The binder covers a stretch of beta strands and adjoining loops, rich in arginine, on the UPF0225 protein EBB59_09600 from Gammaproteobacteria.

Target sequence: MKAETCPCDRARAYADCCGRLHAGAPAADAEALMRSRYSAYVLGAEDYLRASWHPSTRPQGPLLEALTRLKWLRLKVLAHRRCDDDHAEVEFVARYLDNGRHRQLRENSRFRREAGRWYYVDGDIG

Starting antibody Fv: VH: QVQLVQSGAEVKKPGSSVKVSCKASGGTFSDSEIHWVRQAPGQGLEWMGGIRPRYGTTDYNQRFKGRVTITADESTSTAYMELSSLRSEDTAVYYCARIILDDEEFTASTYWGQGTLVTVSS VL: DIVMTQTPLSLSVTPGQPASISCRSSQSLPTDNYSPQRHWYLQKPGQSPQLLIYFASDRASGVPDRFSGSGSGTDFTLKISRVEAEDVGVYYCMQDFKDTATFGQGTKLEIK

In silico complex, binder last:
Amino acid sequence: MKAETCPCDRARAYADCCGRLHAGAPAADAEALMRSRYSAYVLGAEDYLRASWHPSTRPQGPLLEALTRLKWLRLKVLAHRRCDDDHAEVEFVARYLDNGRHRQLRENSRFRREAGRWYYVDGDIG
Amino acid sequence: QVQLVQSGAEVKKPGSSVKVSCKASGGTFSDSEIHWVRQAPGQGLEWMGGIRPRYGTTDYNQRFKGRVTITADESTSTAYMELSSLRSEDTAVYYCARIILDDEEFTASTYWGQGTLVTVSS
Amino acid sequence: DIVMTQTPLSLSVTPGQPASISCRSSQSLPTDNYSPQRHWYLQKPGQSPQLLIYFASDRASGVPDRFSGSGSGTDFTLKISRVEAEDVGVYYCMQDFKDTATFGQGTKLEIK
């Protein structure tokens, strides 16, 4: 029986990667949080997405309804910029299939650390 | 190896229809996208529409106002494009293009047919 | 209707010199999480088109690294760091957005 690979990184087991964060461990930095949120989108873990979203920008209502039909293919982190101890940006590309069509999402995401935990704030979609 | 072979050139009268075939070999036909692109003499490329056989979905360029019908036959690995109510402005080379998706490697490969000249004249 | 505008429409380049082609979409800023998907094609004389760049910046298999793509929003660019004789042909940008794909009008590249 083969261990499941992490959606965010095919070289790592889920249990040793984003699975730790989904189980409650704090992200070590904004990039780790971003990767765990990507894996949560792939796995449909809506509670995790909501909990890791900064309250000031957290959307109301369902987060995943329109996205559950997508087939996520690969994540690539382009840059990680730590603005200070509590603010960071992570730029990434995620490729997916939507109804068989090859698609790409590129975002520069902003993160804030509060009380020792990182949160997603918002981002600029490219 | 992946190849696309299109049906031969056709001469048509205005008001008639043409159906161009595109036979694919290599790879899994249902996992591909098949698109049709035409090029009038001395002109650029114009996308006409596409089909995704696995999902049974089609998309069409609205500029053709429903004159285009794209279908696929998985048993023969063949896609078809039918253009109705032909006009002289429809004289063009018609290409099929196949996009093959690799879910594991996150890559896309494209292959083009040789083109089919359709001439519309009275 | 989306219009893709390429500039320039014609280029004459001395071998070894760089070239740059720009493409602008008439589509306004993305809404509702839809982002345009951008690609570049080359049609060499007498040939079917071939994919050069997909998703704005990824080179298709077999495309030399002297070709690069960049851009976001409504604008994107194809660059050739050093033009070679085999690069002659017509370059097309293409945007795949929602259920529609649209080609630019083409840029003819010639050797001076």
């Amino acid at each position: 029986m083969k261990a499941e690979t992490c959606p965010c990184d095919r070289a790592r087991a889920y249990a040793d990667c984003c699975g730790r964060l989904h189980a409650g461990a704090p992200a070590a930095d904004a990039e780790a949080l971003m990767r765990s949120r990507y894996s949560a989108y792939v796995l449909g873990a809506e509670d995790y997405l909501r909990a890791s979203w900064h309250p000031s920008t957290r959307p109301q209502g369902p987060l995943l309804e329109a996205l559950t039909r997508l087939k996520w293919l690969r994540l690539k982190v382009l840059a990680h910029r730590r603005c200070d101890d509590d603010h960071a940006e992570v730029e990434f590309v995620a490729r997916y299939l939507d109804n068989g069509r090859h698609r790409q999402l590129r975002e520069n995401s902003r993160f804030r650390r509060e009380a020792g935990r990182w949160y997603y704030v918002d981002g600029d979609i490219g | 190896q992946v190849q696309l072979v299109q049906s031969g050139a056709e001469v048509k009268k205005p008001g008639s229809s043409v159906k161009v075939s595109c036979k694919a070999s290599g790879g899994t036909f249902s996992d591909s996208e098949i698109h049709w692109v035409r090029q009038a003499p001395g002109q650029g490329l114009e996308w006409m529409g596409g089909i995704r056989p696995r999902y049974g979905t089609t998309d069409y360029n609205q500029r053709f106002k429903g004159r285009v019908t794209i279908t696929a036959d998985e048993s023969t690995s063949t896609a078809y494009m039918e253009l109705s109510s032909l006009r002289s402005e429809d004289t063009a080379v018609y290409y099929c293009a196949r996009i093959i998706l690799d879910d594991e490697e996150f890559t896309a490969s494209t292959y083009w047919g040789q083109g089919t000249l359709v001439t519309v004249s009275s | 209707d989306i219009v893709m505008t390429q500039t320039p429409l014609s280029l004459s380049v001395t071998p070894g010199q760089p070239a740059s082609i720009s493409c602008r979409s008439s589509q306004s800023l993305p809404t509702d999480n839809y982002s345009p998907q951008r690609h570049w094609y080359l049609q060499k004389p007498g040939q079917s088109p071939q994919l050069l760049i997909y998703f704005a910046s990824d080179r298709a298999s077999g495309v030399p690294d002297r070709f690069s793509g960049s851009g976001s929003g409504t604008d994107f660019t194809l660059k050739i760091s050093r033009v070679e004789a085999e690069d002659v042909g017509v370059y097309y940008c293409m945007q795949d957005f929602k259920d529609t794909a649209t080609f630019g009008q083409g840029t003819k590249l010639e050797i001076k």

Every structure and binding effect here is computed rather than measured. Numbering runs sequentially along each chain. Binder residues are marked VH or VL, and unmarked residues are the target's. Each candidate is built on and compared with the template, the best design so far.

VH p.Asp103Ile/p.Phe106Glu, applied to the starting design, yields a looser predicted binder. In the template, VH Asp103 rests against Leu73, and VH Phe106 against Arg74 and Arg95. The candidate cannot be placed reliably, but losing an aromatic ring that lies along arginines is a plausible cost. Both edits are dropped.

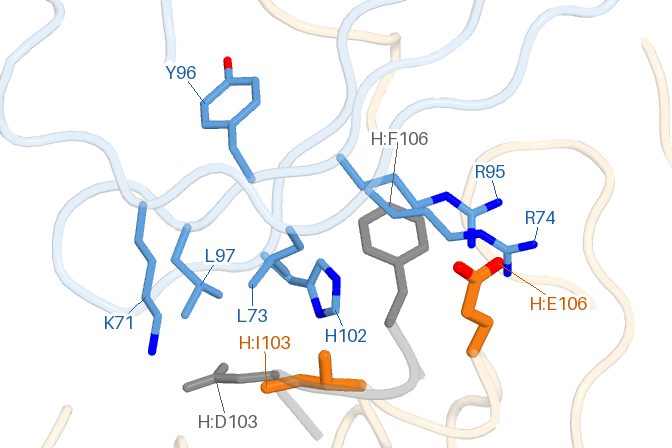
VH p.Asp103Ile/p.Phe106Glu laid onto the template's pose near Leu73, Arg74 and Arg95, with old side chains gray, new ones orange and target residues blue. These views use one predicted model apiece and draw its polar contacts as dashes; the text counts only contacts that most of the models share.

VL p.Asn33Glu/p.Ser57Arg is worth a look, because it improves predicted binding. Neither old residue has a steady partner, nor does VL Glu33, while VL Arg57 reaches Arg106. Arginines can stack despite their like charges, which may help here, though the two edits are not separated. This candidate becomes the template.

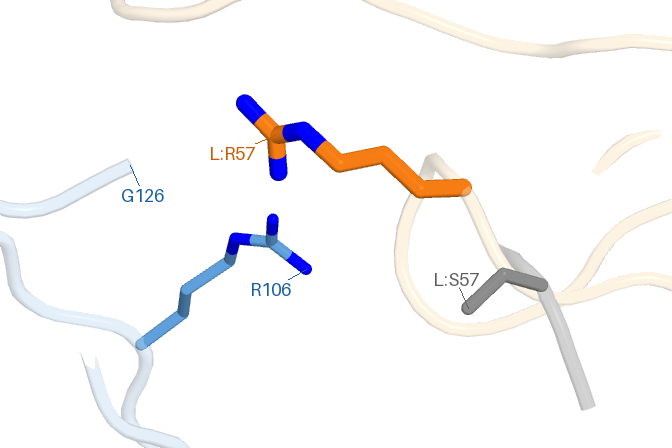
VL p.Ser57Arg with Arg106 and Gly126.

With the template as the baseline, VH p.Asp59Lys sharply lowers predicted affinity. VH Asp59 forms a salt bridge with Arg101, and with lysine there the complex has no dependable pose. Reversing the charge probably turns attraction into repulsion. The aspartate stays.

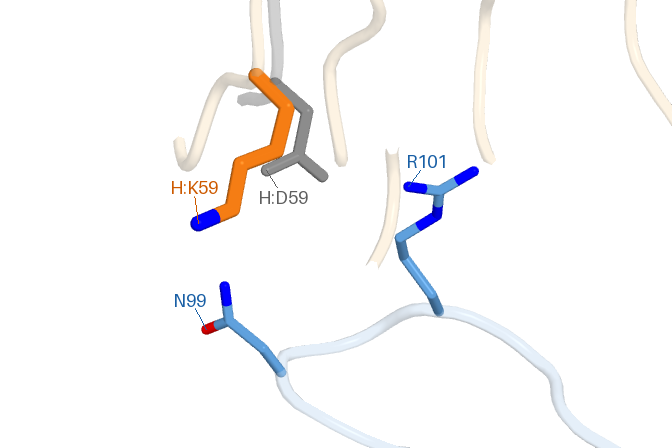
VH p.Asp59Lys laid onto the template's pose beside Asn99 and Arg101.

Given VL p.Gln37Asp/p.Asp58Tyr, the candidate is expected to fall far short of the template in binding. VL Gln37 touches Arg103 and hydrogen-bonds to the Gln104 backbone, while VL Asp58 pairs with Arg95. The new arrangement is uncertain, but tyrosine cannot supply that salt bridge. Neither edit is kept.

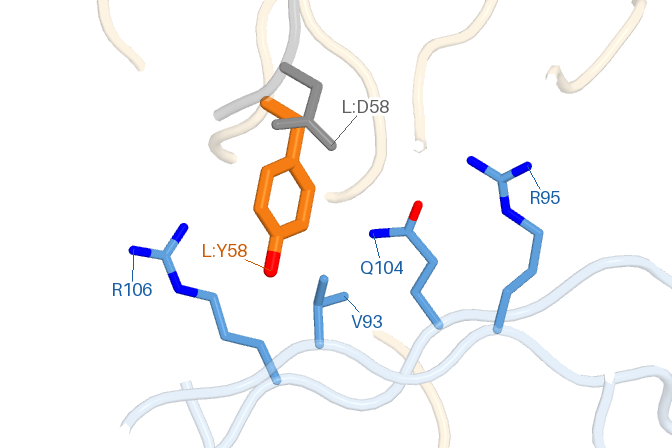
VL p.Asp58Tyr with Val93, Arg95, Gln104 and Arg106.

After VL p.Glu33Leu, the binder shows a predicted gain in affinity. Where glutamate has no lasting contact, leucine nestles against Leu67, Trp72 and Leu105, and its backbone hydrogen-bonds to Tyr96. Neighbouring VL Tyr34 adds a bond to the Ala66 backbone. A nonpolar side chain seems to suit this greasy patch, and the edit is carried forward.

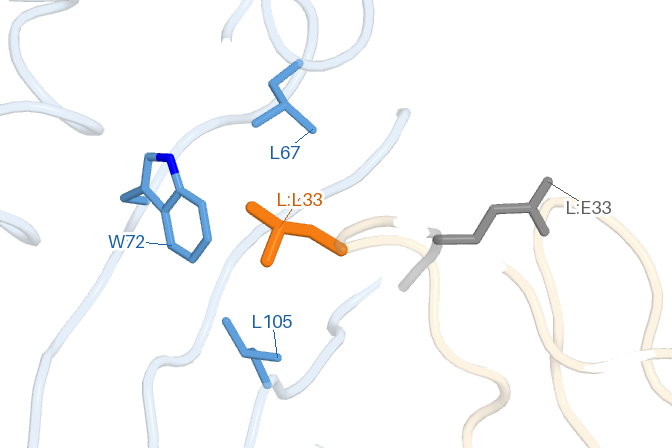
VL p.Glu33Leu with Leu67, Trp72 and Leu105, the old binder laid onto the new pose.

VH p.Thr57Gln/p.Asp103Thr yields a binder modelled as looser. VH Gln57 still touches Asn99 but lacks threonine's hydrogen bond to its backbone. VH Thr103 keeps the Leu73 contact while giving up a negative charge. Elsewhere, VH Tyr55 leaves Leu97 and VL Ser35 gains a bond to the Gln104 backbone. Either edit could be responsible, and the template stands.

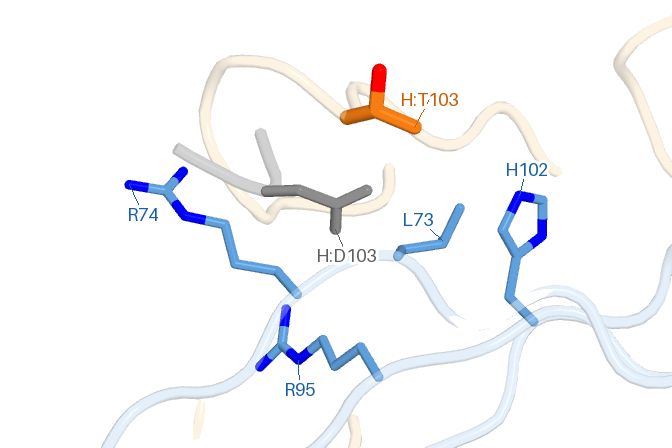
VH p.Asp103Thr with Leu73, Arg74, Arg95 and His102.

VH p.Arg52Ser merits a look, because it improves computed binding. The arginine presses on Gly100 and Arg101, close to the latter's positive charge. Serine instead hydrogen-bonds to the Gly100 backbone, while VH Thr58 and VH Asp59 gain bonds to Asn99 and VH Glu33 meets Arg101. A small, neutral residue probably lets this target loop settle in, although VL contacts with Leu67 and Leu105 lapse. Serine joins the template.

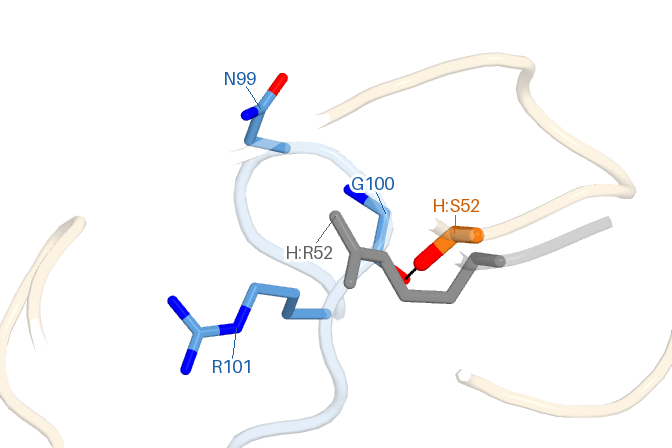
VH p.Arg52Ser with Asn99, Gly100 and Arg101.

Against that template, VL p.Gln37Asp keeps predicted affinity about at baseline. Aspartate preserves glutamine's contacts with Arg103 and the Gln104 backbone and adds a salt bridge to Arg103, for no clear benefit. It is not adopted. Its tolerance here suggests that VL p.Asp58Tyr drives the earlier paired loss, though the template has since changed.

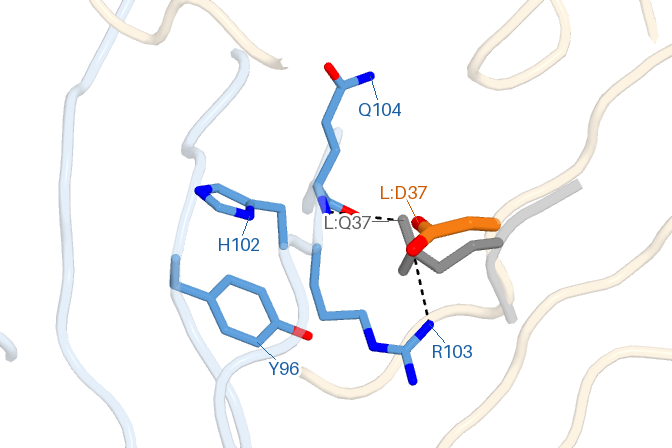
VL p.Gln37Asp with Arg103 and Gln104.

Given VL p.Leu33Phe, the candidate is expected to roughly equal the template in binding. In this template's model the leucine only grazes Tyr96, whereas phenylalanine reaches Tyr41, Leu67, Trp72 and Leu105 and bonds to Tyr96 through its backbone. The contacts do not explain the tie. Leucine remains.

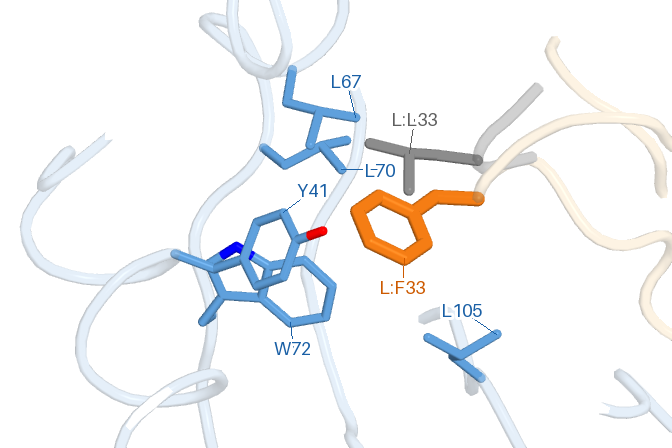
VL p.Leu33Phe with Tyr41, Leu67, Trp72 and Leu105.

After VH p.Thr57Pro/VL p.Phe55Met, the binder shows a large loss in predicted affinity. Proline, which cannot donate a hydrogen bond, gives up threonine's hold on Asn99, and the bonds from VH Ser52 to Gly100 and VH Asp59 to Asn99 also go. Methionine keeps Gln104 but loses the ring's contacts with Arg95 and Arg103. Both sites may contribute, and the pair is discarded.

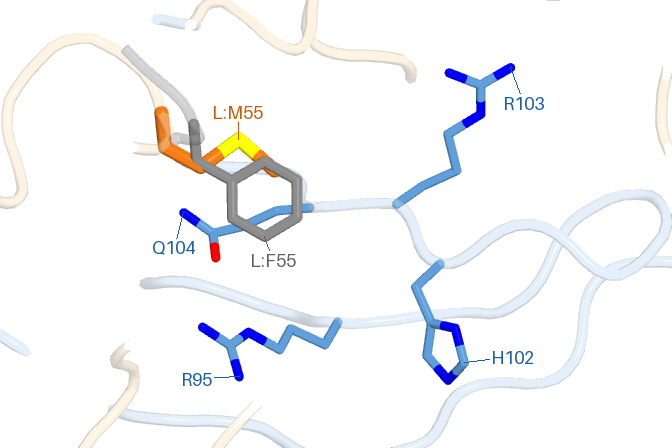
VL p.Phe55Met with Arg95, Arg103 and Gln104.

VH p.Ser52Asp/p.Thr58Gln, applied to the same template, gives a looser predicted binder. Aspartate merely brushes Gly100, where serine makes a hydrogen bond, and VH Gln58 loses the backbone bond to Asn99. VH Glu33 also slips off Arg101, and VH Asp59 stops bonding to Asn99. Fit around this loop may matter more than extra negative charge. The template is unchanged.

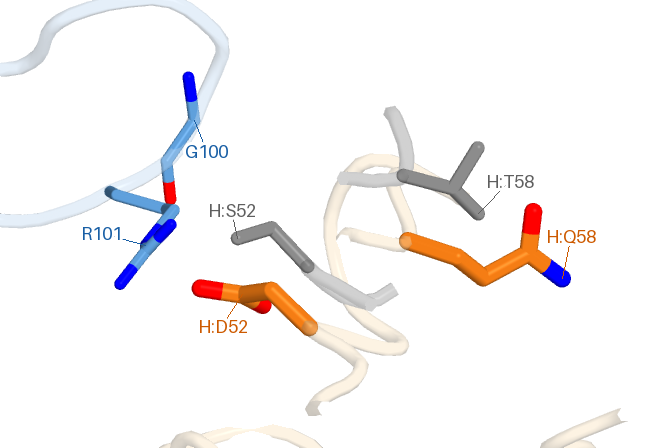
VH p.Ser52Asp/p.Thr58Gln with Gly100 and Arg101.

VH p.Glu104Val/p.Phe106Ile is worth a look, because it impairs modelled binding. VH Glu104 forms a salt bridge with Arg10, whereas valine just skims Arg74. VH Phe106 spans Arg74, Lys76, Val93 and Arg95, of which isoleucine retains only Arg74. The lost charge pair and the narrower coverage are both plausible causes. Neither edit goes forward.

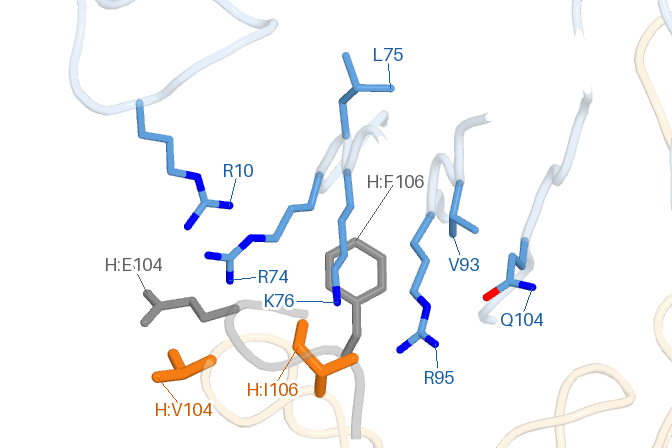
VH p.Glu104Val/p.Phe106Ile with Arg10, Arg74, Lys76, Val93 and Arg95.

Relative to the template, VH p.Leu101His/p.Ala108Met raises predicted affinity. Histidine sits against His102 as leucine does, and methionine lightly touches Arg95 where alanine has no steady partner. The benefit may be indirect: VH Phe106 gains Leu75, VL Leu33 regains Leu105 and VL Tyr34 regains Leu67, though VL Phe55 leaves Arg103. Both edits enter the template, with their separate shares unknown.

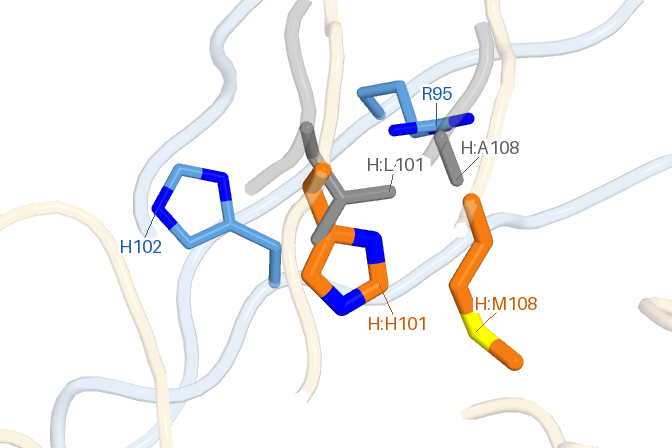
VH p.Leu101His/p.Ala108Met with Arg95 and His102.

With VL p.Lys98Gly, the candidate is expected to fall short of the template in binding. The backbone hydrogen bonds to Arg101 and Arg103 survive, but VH His35 loses Arg101, and VL Leu33 loses Trp72 and Leu105. Glycine may make the loop more flexible and unsettle its surroundings. Lysine is retained.

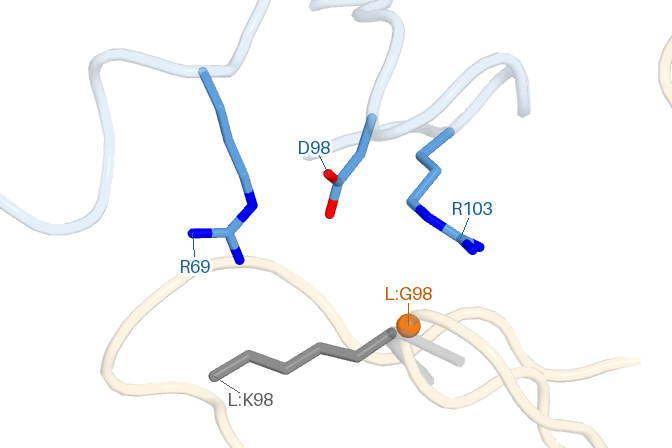
VL p.Lys98Gly with Arg69, Asp98 and Arg103.

After VL p.Leu33Phe/p.Phe55Leu, the binder shows a loss in computed affinity. VL Phe33 keeps Tyr41 and Leu67 but not Trp72 or Leu105, and VL Leu55 keeps Gln104 but not Arg95. Since the first edit alone is about neutral on an earlier template, suspicion falls on the missing ring at VL 55. The pair is set aside.

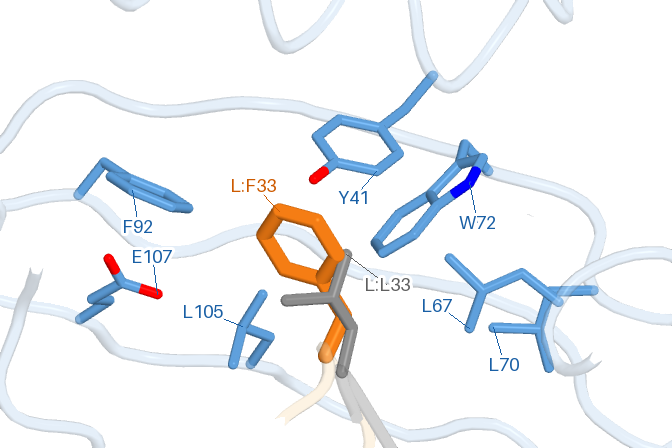
VL p.Leu33Phe with Tyr41, Leu67, Leu70, Trp72 and Leu105.

The best design of the series carries VH p.Arg52Ser/p.Leu101His/p.Ala108Met and VL p.Asn33Leu/p.Ser57Arg. It is predicted to bind far better than the start, with a confidently modelled interface.

Final sequence: VH: QVQLVQSGAEVKKPGSSVKVSCKASGGTFSDSEIHWVRQAPGQGLEWMGGISPRYGTTDYNQRFKGRVTITADESTSTAYMELSSLRSEDTAVYYCARIIHDDEEFTMSTYWGQGTLVTVSS VL: DIVMTQTPLSLSVTPGQPASISCRSSQSLPTDLYSPQRHWYLQKPGQSPQLLIYFARDRASGVPDRFSGSGSGTDFTLKISRVEAEDVGVYYCMQDFKDTATFGQGTKLEIK

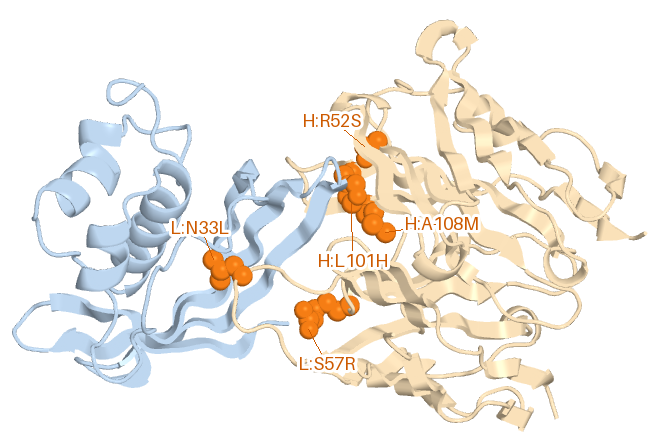
The whole final complex, with the target pale blue, the binder pale orange and side chains that differ from the start as orange spheres.

The predictions favor a binder that meets this target's arginines with well-placed acids: VH Asp59 at Arg101, VL Asp96 at Arg101 and Arg103, VH Asp103 at Arg95, and VH Glu104 at Arg10 and Arg74. Of these, only VH Asp59 is tested alone. Around Asn99 and Gly100, they favor small hydrogen-bonding residues such as VH Ser52 and VH Thr57.

They also favor a hydrophobic side chain at VL 33, facing Leu67, Trp72 and Leu105. Paired edits give less direct support to aromatic rings at VH 106 and VL 55 beside Arg95, to VL Arg57 and VL Asp58, and to VH His101 together with VH Met108. The changes to avoid are positive side chains facing Arg101 at VH 52 or VH 59, glycine at VL 98, and probably anything that removes those two rings or breaks the hydrogen bonds to Asn99 and Gly100.